A tyrosine sits among leucines and methionines on a helical stretch of the target, a prophage integrase from Burkholderiaceae. The site extends from there to a pair of tryptophans near the start of the chain and a patch of histidines and arginines. The binder is a 68-residue miniprotein with four helices.

Target sequence: MLNRAVHEWDWIDKAPKLSDLPGKPKRIRWITREEAQHLIDAIRADWLRDVAILGFATGLRRANLLNLEWSPVDLVNRRAWIHPDQAKARNPIGVPLNNDAVEAIRRWIGKHQTSVFARNGRPIESWNNEQWQRSCERAGIENFRFHDVRHTWASWHVQVGTPLNRLMALGGWSKYEMVLRYAHLAPDHLAAHAAAVTIWAEGKSATGDQEHSGLKLLTG

Starting binder: MLTDEEIYQLLIGGMRRLKEAERRGDPEEADIMFQILAYLLNIASEEVREAFFQYNMGDKDFAELFED

Structure prediction before any mutation:
Amino acid sequence: MLNRAVHEWDWIDKAPKLSDLPGKPKRIRWITREEAQHLIDAIRADWLRDVAILGFATGLRRANLLNLEWSPVDLVNRRAWIHPDQAKARNPIGVPLNNDAVEAIRRWIGKHQTSVFARNGRPIESWNNEQWQRSCERAGIENFRFHDVRHTWASWHVQVGTPLNRLMALGGWSKYEMVLRYAHLAPDHLAAHAAAVTIWAEGKSATGDQEHSGLKLLTG
Amino acid sequence: MLTDEEIYQLLIGGMRRLKEAERRGDPEEADIMFQILAYLLNIASEEVREAFFQYNMGDKDFAELFED
């Protein structure tokens, strides 16, 4: 199949050789769920802790988290309607909220009229990177920028089998290459595919003569 | 058995076809290419994956993908 695709689609002709490429590439930074819990426990400021909880739960970018307002939040239906990028060039996406996200948001009811997160009755106006870095240091987590929360969220989704096209929609990415970086974290495709397609014969199965095309294993 | 070089060449060519399908407004072909690329990246060695992304995204472009 792949060899036919190569010839049919002329994929080999024009690409540079692997040996022709420059230096060492950089890896995407993500942490385990246990490490994320240690980090959350190490954050001392309530607003930053709940911002981090919401970030791990939703994958929202820092600006969307800090600027989150009440009007697009629907705690009954457990969704927040968020523009995926800062330019607001696209329609908002209904981001699902898990239990952790809902509880993090609920803690801020009544603290400010329009903004979800607030400090001393005012919206969070600026990011304090030193505060974030010291929290990571207390948790024993190195080289972890706040944006790496979104990488961690994406990595966790792929590791539990979320299809990349679904992840692309959930994260509000408009370009496929932005999500392909997580593909290697997916469960073993061959093992899962083999197990799922013991009934590969569309129309043919172990229990009867059913028709099947494609990756067919004939029973009769 | 695909070699590292063969997987790398398939990734590069597949990405080109994916972008062409996007430009044509052909979402069905784009999704097929996307699934093929995802499979190839899953089975690829770390060296091949990193080379593919370096070719498609330089160090500066990589950093900018992850800025708020």

All structures and outcomes here are computed predictions, with no experiment behind them. Each variant makes one replacement in the binder and is compared with the baseline, the best design so far.

## Position 34

What does changing phenylalanine 34 to tryptophan do in the second helix? The variant is predicted to bind worse. The phenylalanine nestles among the target's Leu164, Asn165, Tyr176, Val179 and Leu180. Tryptophan reaches Met168 but loses Val179, and the binder shifts, suggesting that the larger ring does not fit the original arrangement.

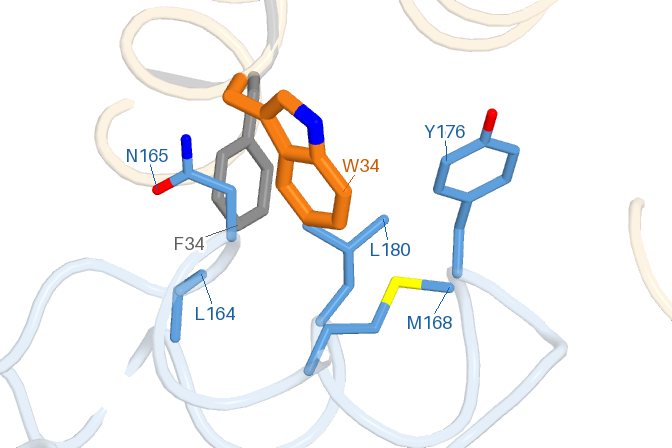
Phenylalanine 34 (gray) to tryptophan (orange), with the target's Leu164, Asn165, Met168, Tyr176 and Leu180 in blue. These views use one predicted model apiece and draw its polar contacts as dashes; the text goes by what most predictions agree on, which may be fewer bonds.

## Position 49

How does arginine 49 to tyrosine fare in the third helix? It is expected to reduce affinity. Arginine lies against the target's His184, whereas tyrosine leaves it and only grazes Arg181. A stiff ring probably cannot follow the path of the long, flexible chain.

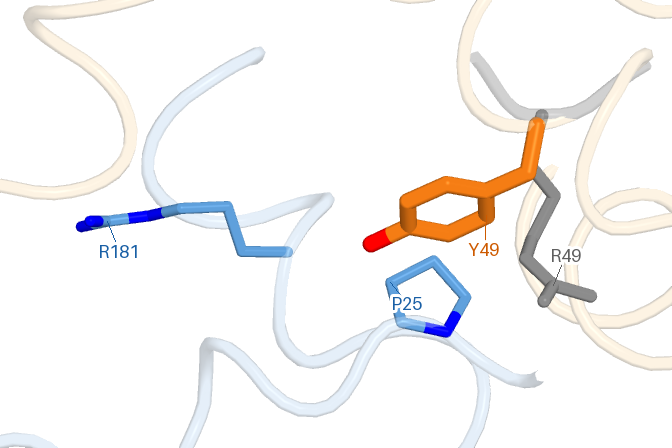
Arginine 49 to tyrosine, with the target's Pro25 and Arg181.

## Position 57

What about methionine 57 to phenylalanine, in a loop? Binding is predicted to be worse. Both side chains rest on the target's Glu177, but binder Lys19 loses its salt bridge to that glutamate. The ring may disturb this charge pair, at a cost that new contacts elsewhere do not repay.

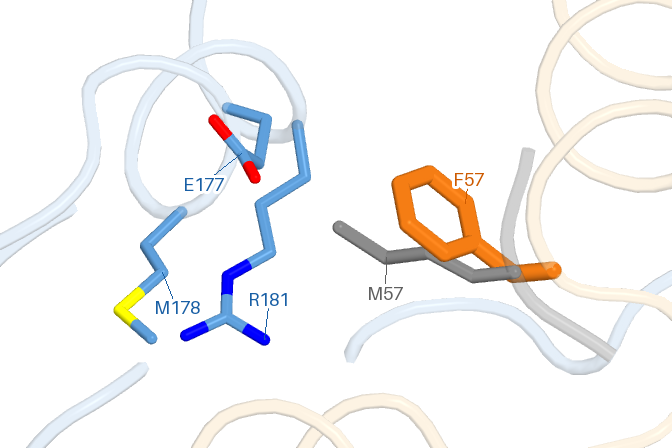
Methionine 57 to phenylalanine, with the target's Glu177, Met178 and Arg181.

## Position 14

Does glycine 14 to alanine matter in the first helix? It is expected to reduce affinity. Glycine brushes the target's Trp11, while alanine makes no lasting contact with the target. Alanine generally suits helices, and the contacts do not explain the decline.

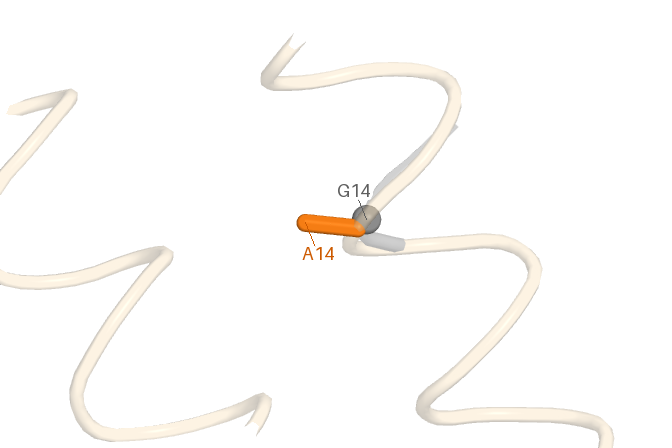
Glycine 14 to alanine, with no target residue near enough to draw.

## Position 68

What follows from aspartate 68 to lysine, a charge reversal at the chain's end? This variant is predicted to bind worse. Aspartate sits loosely near the target's Arg62 and His147. Lysine forms a backbone hydrogen bond with His147, but binder Phe66 loses its own. A positive charge may be unwelcome in such basic surroundings.

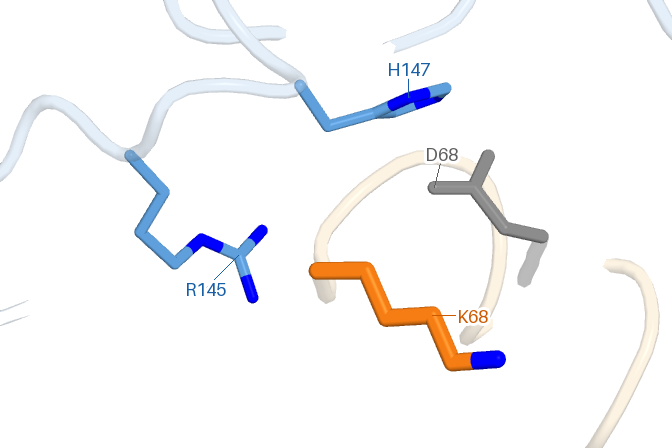
Aspartate 68 to lysine, with the target's Arg145 and His147.

## Position 65

How does leucine 65 to phenylalanine play out in the fourth helix? It is expected to enhance affinity greatly. Leucine packs against the target's Met178 alone. Phenylalanine keeps that contact and adds Ile28, His151, Arg181 and Tyr182, while its backbone hydrogen bonds to His147 and His151. The broad ring appears to fill a pocket that leucine leaves partly empty.

Binder Phe66 gives up its bond to His147, and binder Glu50 gains a salt bridge to the target's Arg181. This variant becomes the baseline.

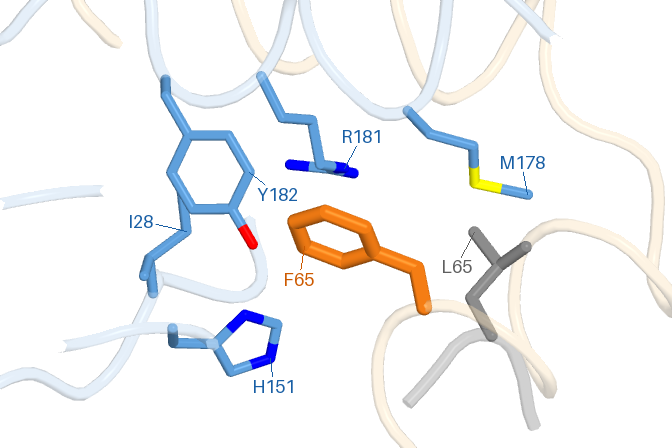
Leucine 65 to phenylalanine, with the target's Ile28, His151, Met178, Arg181 and Tyr182.

## Position 9

What happens with glutamine 9 to tyrosine, in the first helix? Predicted affinity is about the same, so the baseline stays. Glutamine now only skims the target, whereas tyrosine packs on its Ile12 and Ala15. However, binder Glu5 loses a hydrogen bond to the backbone of target Leu18, so gains and losses may cancel.

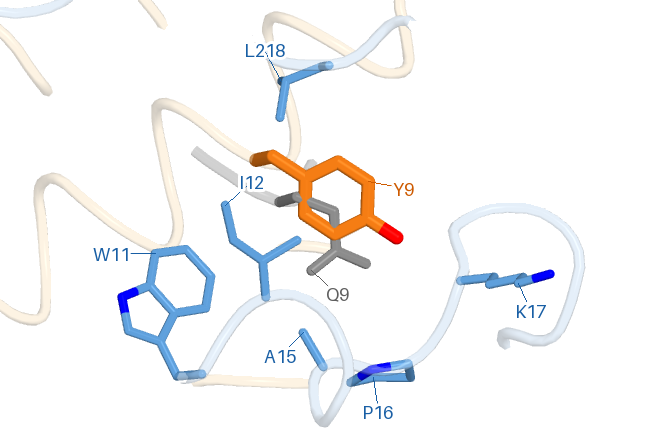
Glutamine 9 to tyrosine, with the target's Trp11, Ile12, Ala15 and Pro16.

## Position 18

Does leucine 18 to isoleucine make a difference further along that helix? The variant is predicted to bind worse. Both isomers touch the target's Tyr176, so the contacts offer little explanation. Isoleucine branches closer to the backbone, which may suit the helix or its packing less well.

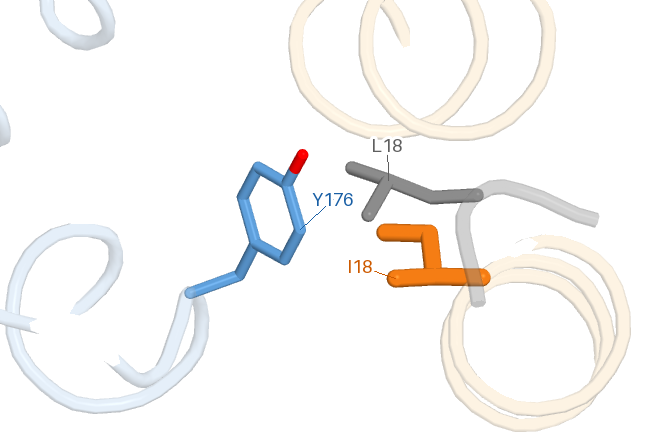
Leucine 18 to isoleucine, with the target's Tyr176.

## Position 4

What comes of aspartate 4 to histidine, near the binder's start? Affinity is expected to hold steady. Either residue makes only glancing contact with the target's Leu18, probably too little for its chemistry to count.

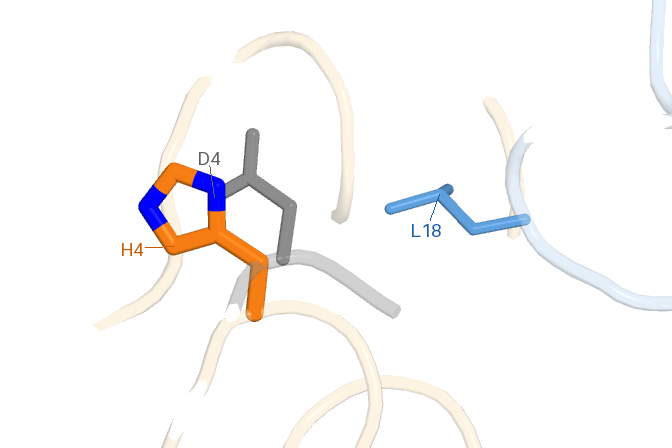
Aspartate 4 to histidine, with the target's Leu18.

## Position 66

How does the fourth helix respond to phenylalanine 66 to glutamine? The variant is predicted to bind about as well as the baseline. Packing against the target's Lys26 and Arg181 gives way to side-chain hydrogen bonds with Arg145 and His151, and the backbone bond to Arg145 survives. Polar contacts seem to compensate for the ring.

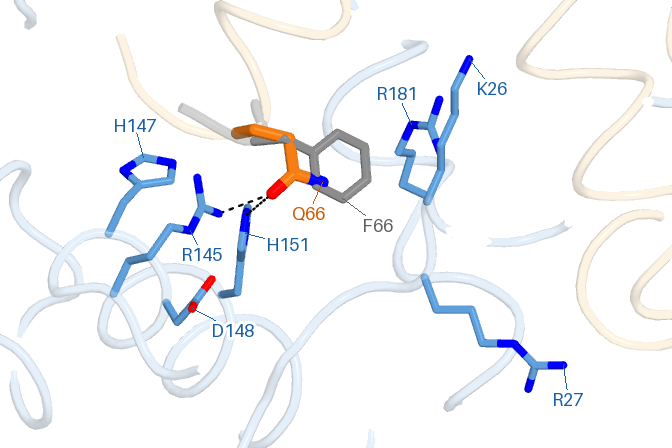
Phenylalanine 66 to glutamine, with the target's Lys26, Arg145, His151 and Arg181.

## Position 12

What is the effect of isoleucine 12 to alanine, in the first helix? It is expected to reduce affinity sharply. Isoleucine packs against the target's Ala15, which alanine scarcely reaches. Binder Lys19 also loses its salt bridge to target Glu177, and binder Arg17 leaves target Trp9. The larger hydrophobic side chain may help seat the whole helix.

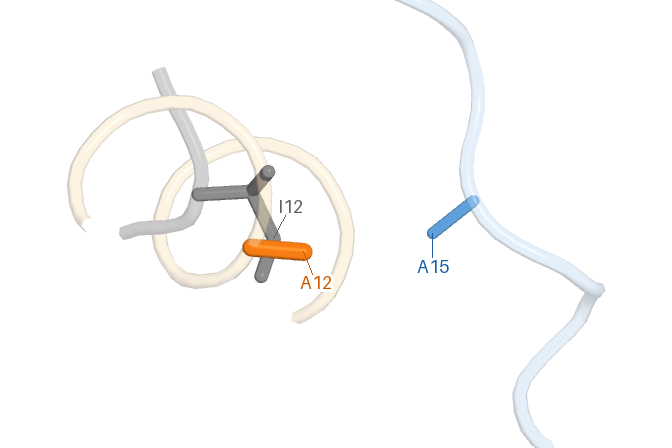
Isoleucine 12 to alanine, with the target's Ala15.

## Position 29

What does glutamate 29 to aspartate do in the second helix? Predicted binding is essentially unchanged. The replacement keeps the charge and shortens the side chain, and neither residue maintains contact with the target.

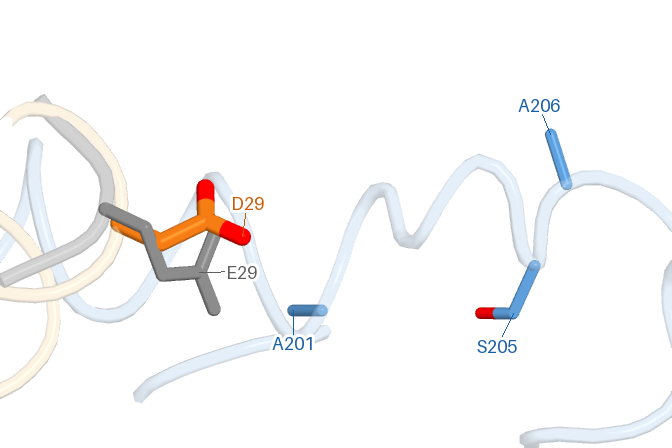
Glutamate 29 to aspartate, with the target's Ala201, Ser205 and Ala206.

## Position 2

Does leucine 2 to proline matter in the opening loop? No real change in affinity is expected. The binder's leucine touches the target's Leu2 and Asn3, and proline lets go of both. Contacts between these chain ends apparently contribute little.

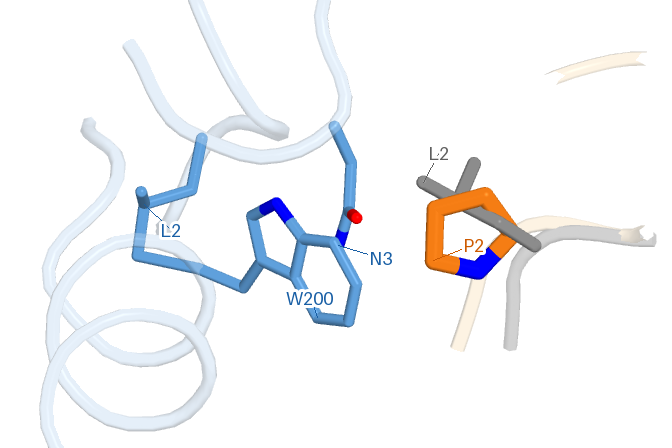
Leucine 2 to proline, with the target's Leu2, Asn3 and Trp200.

## Position 53

How does phenylalanine 53 to isoleucine fare in the third helix? The variant is predicted to bind far worse. Phenylalanine lies against the target's Leu180 and Arg181, and with isoleucine the binder cannot be placed reliably at all. New contacts therefore cannot be read, but the ring's reach and flat face likely matter more than hydrophobicity alone.

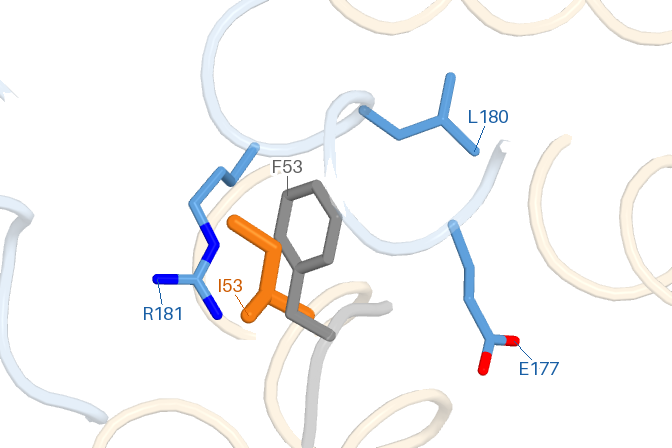
Phenylalanine 53 to isoleucine, with the target's Glu177, Leu180 and Arg181.

## Position 32

What about isoleucine 32 to valine, in the second helix? Affinity is expected to stay level. The shorter side chain loses touch with the target's Ile199. That contact also disappears in several other variants that match the baseline, so it looks dispensable.

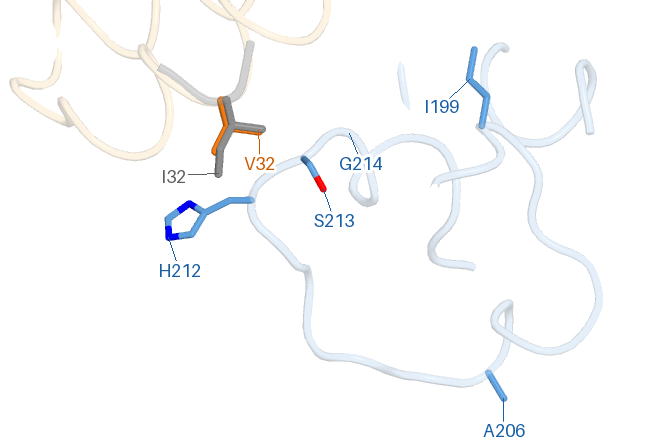
Isoleucine 32 to valine, with the target's Ile199 and Ala206.

## Position 62

What results from phenylalanine 62 to glutamine, in the fourth helix? The variant is predicted to bind better. The baseline's ring rests on the target's Lys26, while glutamine merely brushes Arg181. The binder's tail also rearranges: Asp68 releases target Arg62 and His147, and Glu67 packs on His147 and bonds through its backbone to Arg145.

The benefit may thus be indirect, with a smaller polar residue letting the tail settle. This variant becomes the baseline, keeping Phe65.

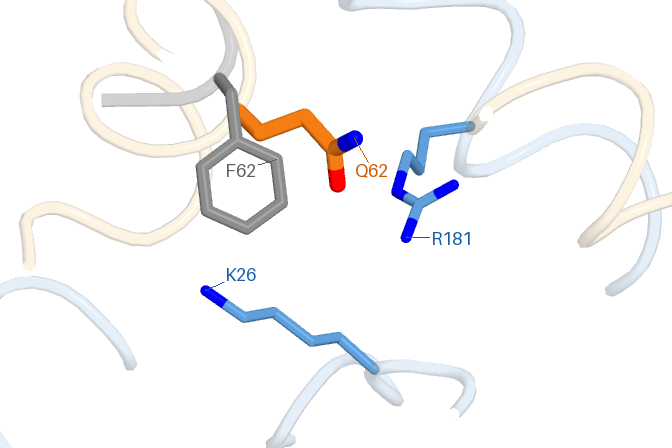
Phenylalanine 62 to glutamine, with the target's Lys26 and Arg181.

## Position 13

What does glycine 13 to glutamate do in the first helix? It is predicted to bind much like the baseline, which is retained. Glycine lies loosely by the target's Trp9 and Trp11, and glutamate packs on Trp9. Any benefit may be offset by burying part of a charged side chain, though the contacts do not settle this.

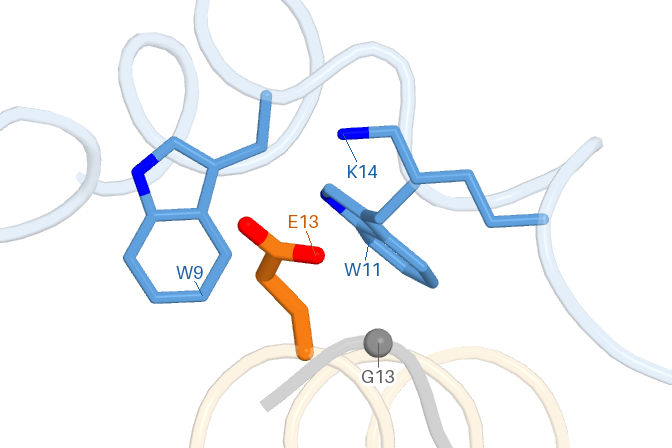
Glycine 13 to glutamate, with the target's Trp9, Trp11 and Lys14.

## What the target asks of a binder

The best design carries leucine 65 to phenylalanine and phenylalanine 62 to glutamine. It is predicted to bind far better than the starting binder, with a confidently modelled interface.

Final binder: MLTDEEIYQLLIGGMRRLKEAERRGDPEEADIMFQILAYLLNIASEEVREAFFQYNMGDKDQAEFFED

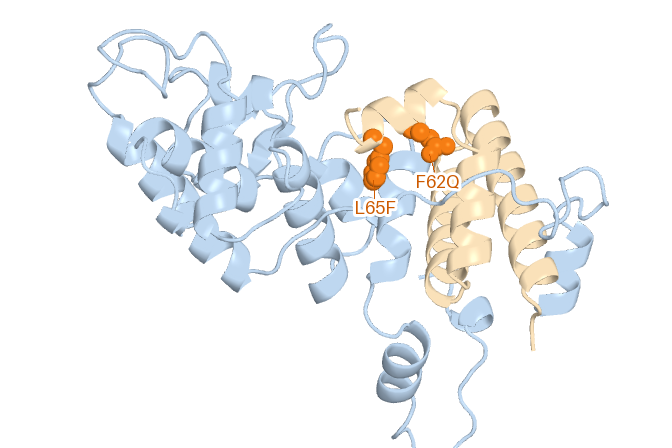
The final complex, with the target in pale blue, the binder in pale orange and the replaced side chains as orange spheres.

The predictions favor phenylalanine at three binder positions. Phe65 fills the pocket around the target's Ile28, His151, Met178 and Tyr182, Phe53 covers Leu180 and Arg181, and Phe34 fits between Leu164 and Tyr176. Shape seems decisive, since leucine, isoleucine and tryptophan, respectively, do worse.

Around these anchors, the predictions favor the binder's hydrophobic Ile12 against target Ala15, Leu18 against Tyr176, and flexible Arg49 and Met57 against His184 and Glu177. The salt bridge from binder Lys19 to target Glu177 also looks worth preserving. Near the tail, glutamine is preferred at binder position 62 and tolerated at 66, while positions 2, 4, 9, 13, 29 and 32 each accept the replacement tried.

The predictions argue against shrinking binder Ile12, putting rings at 49 or 57, replacing Gly14 with alanine, or ending the chain with a lysine beside the target's basic patch.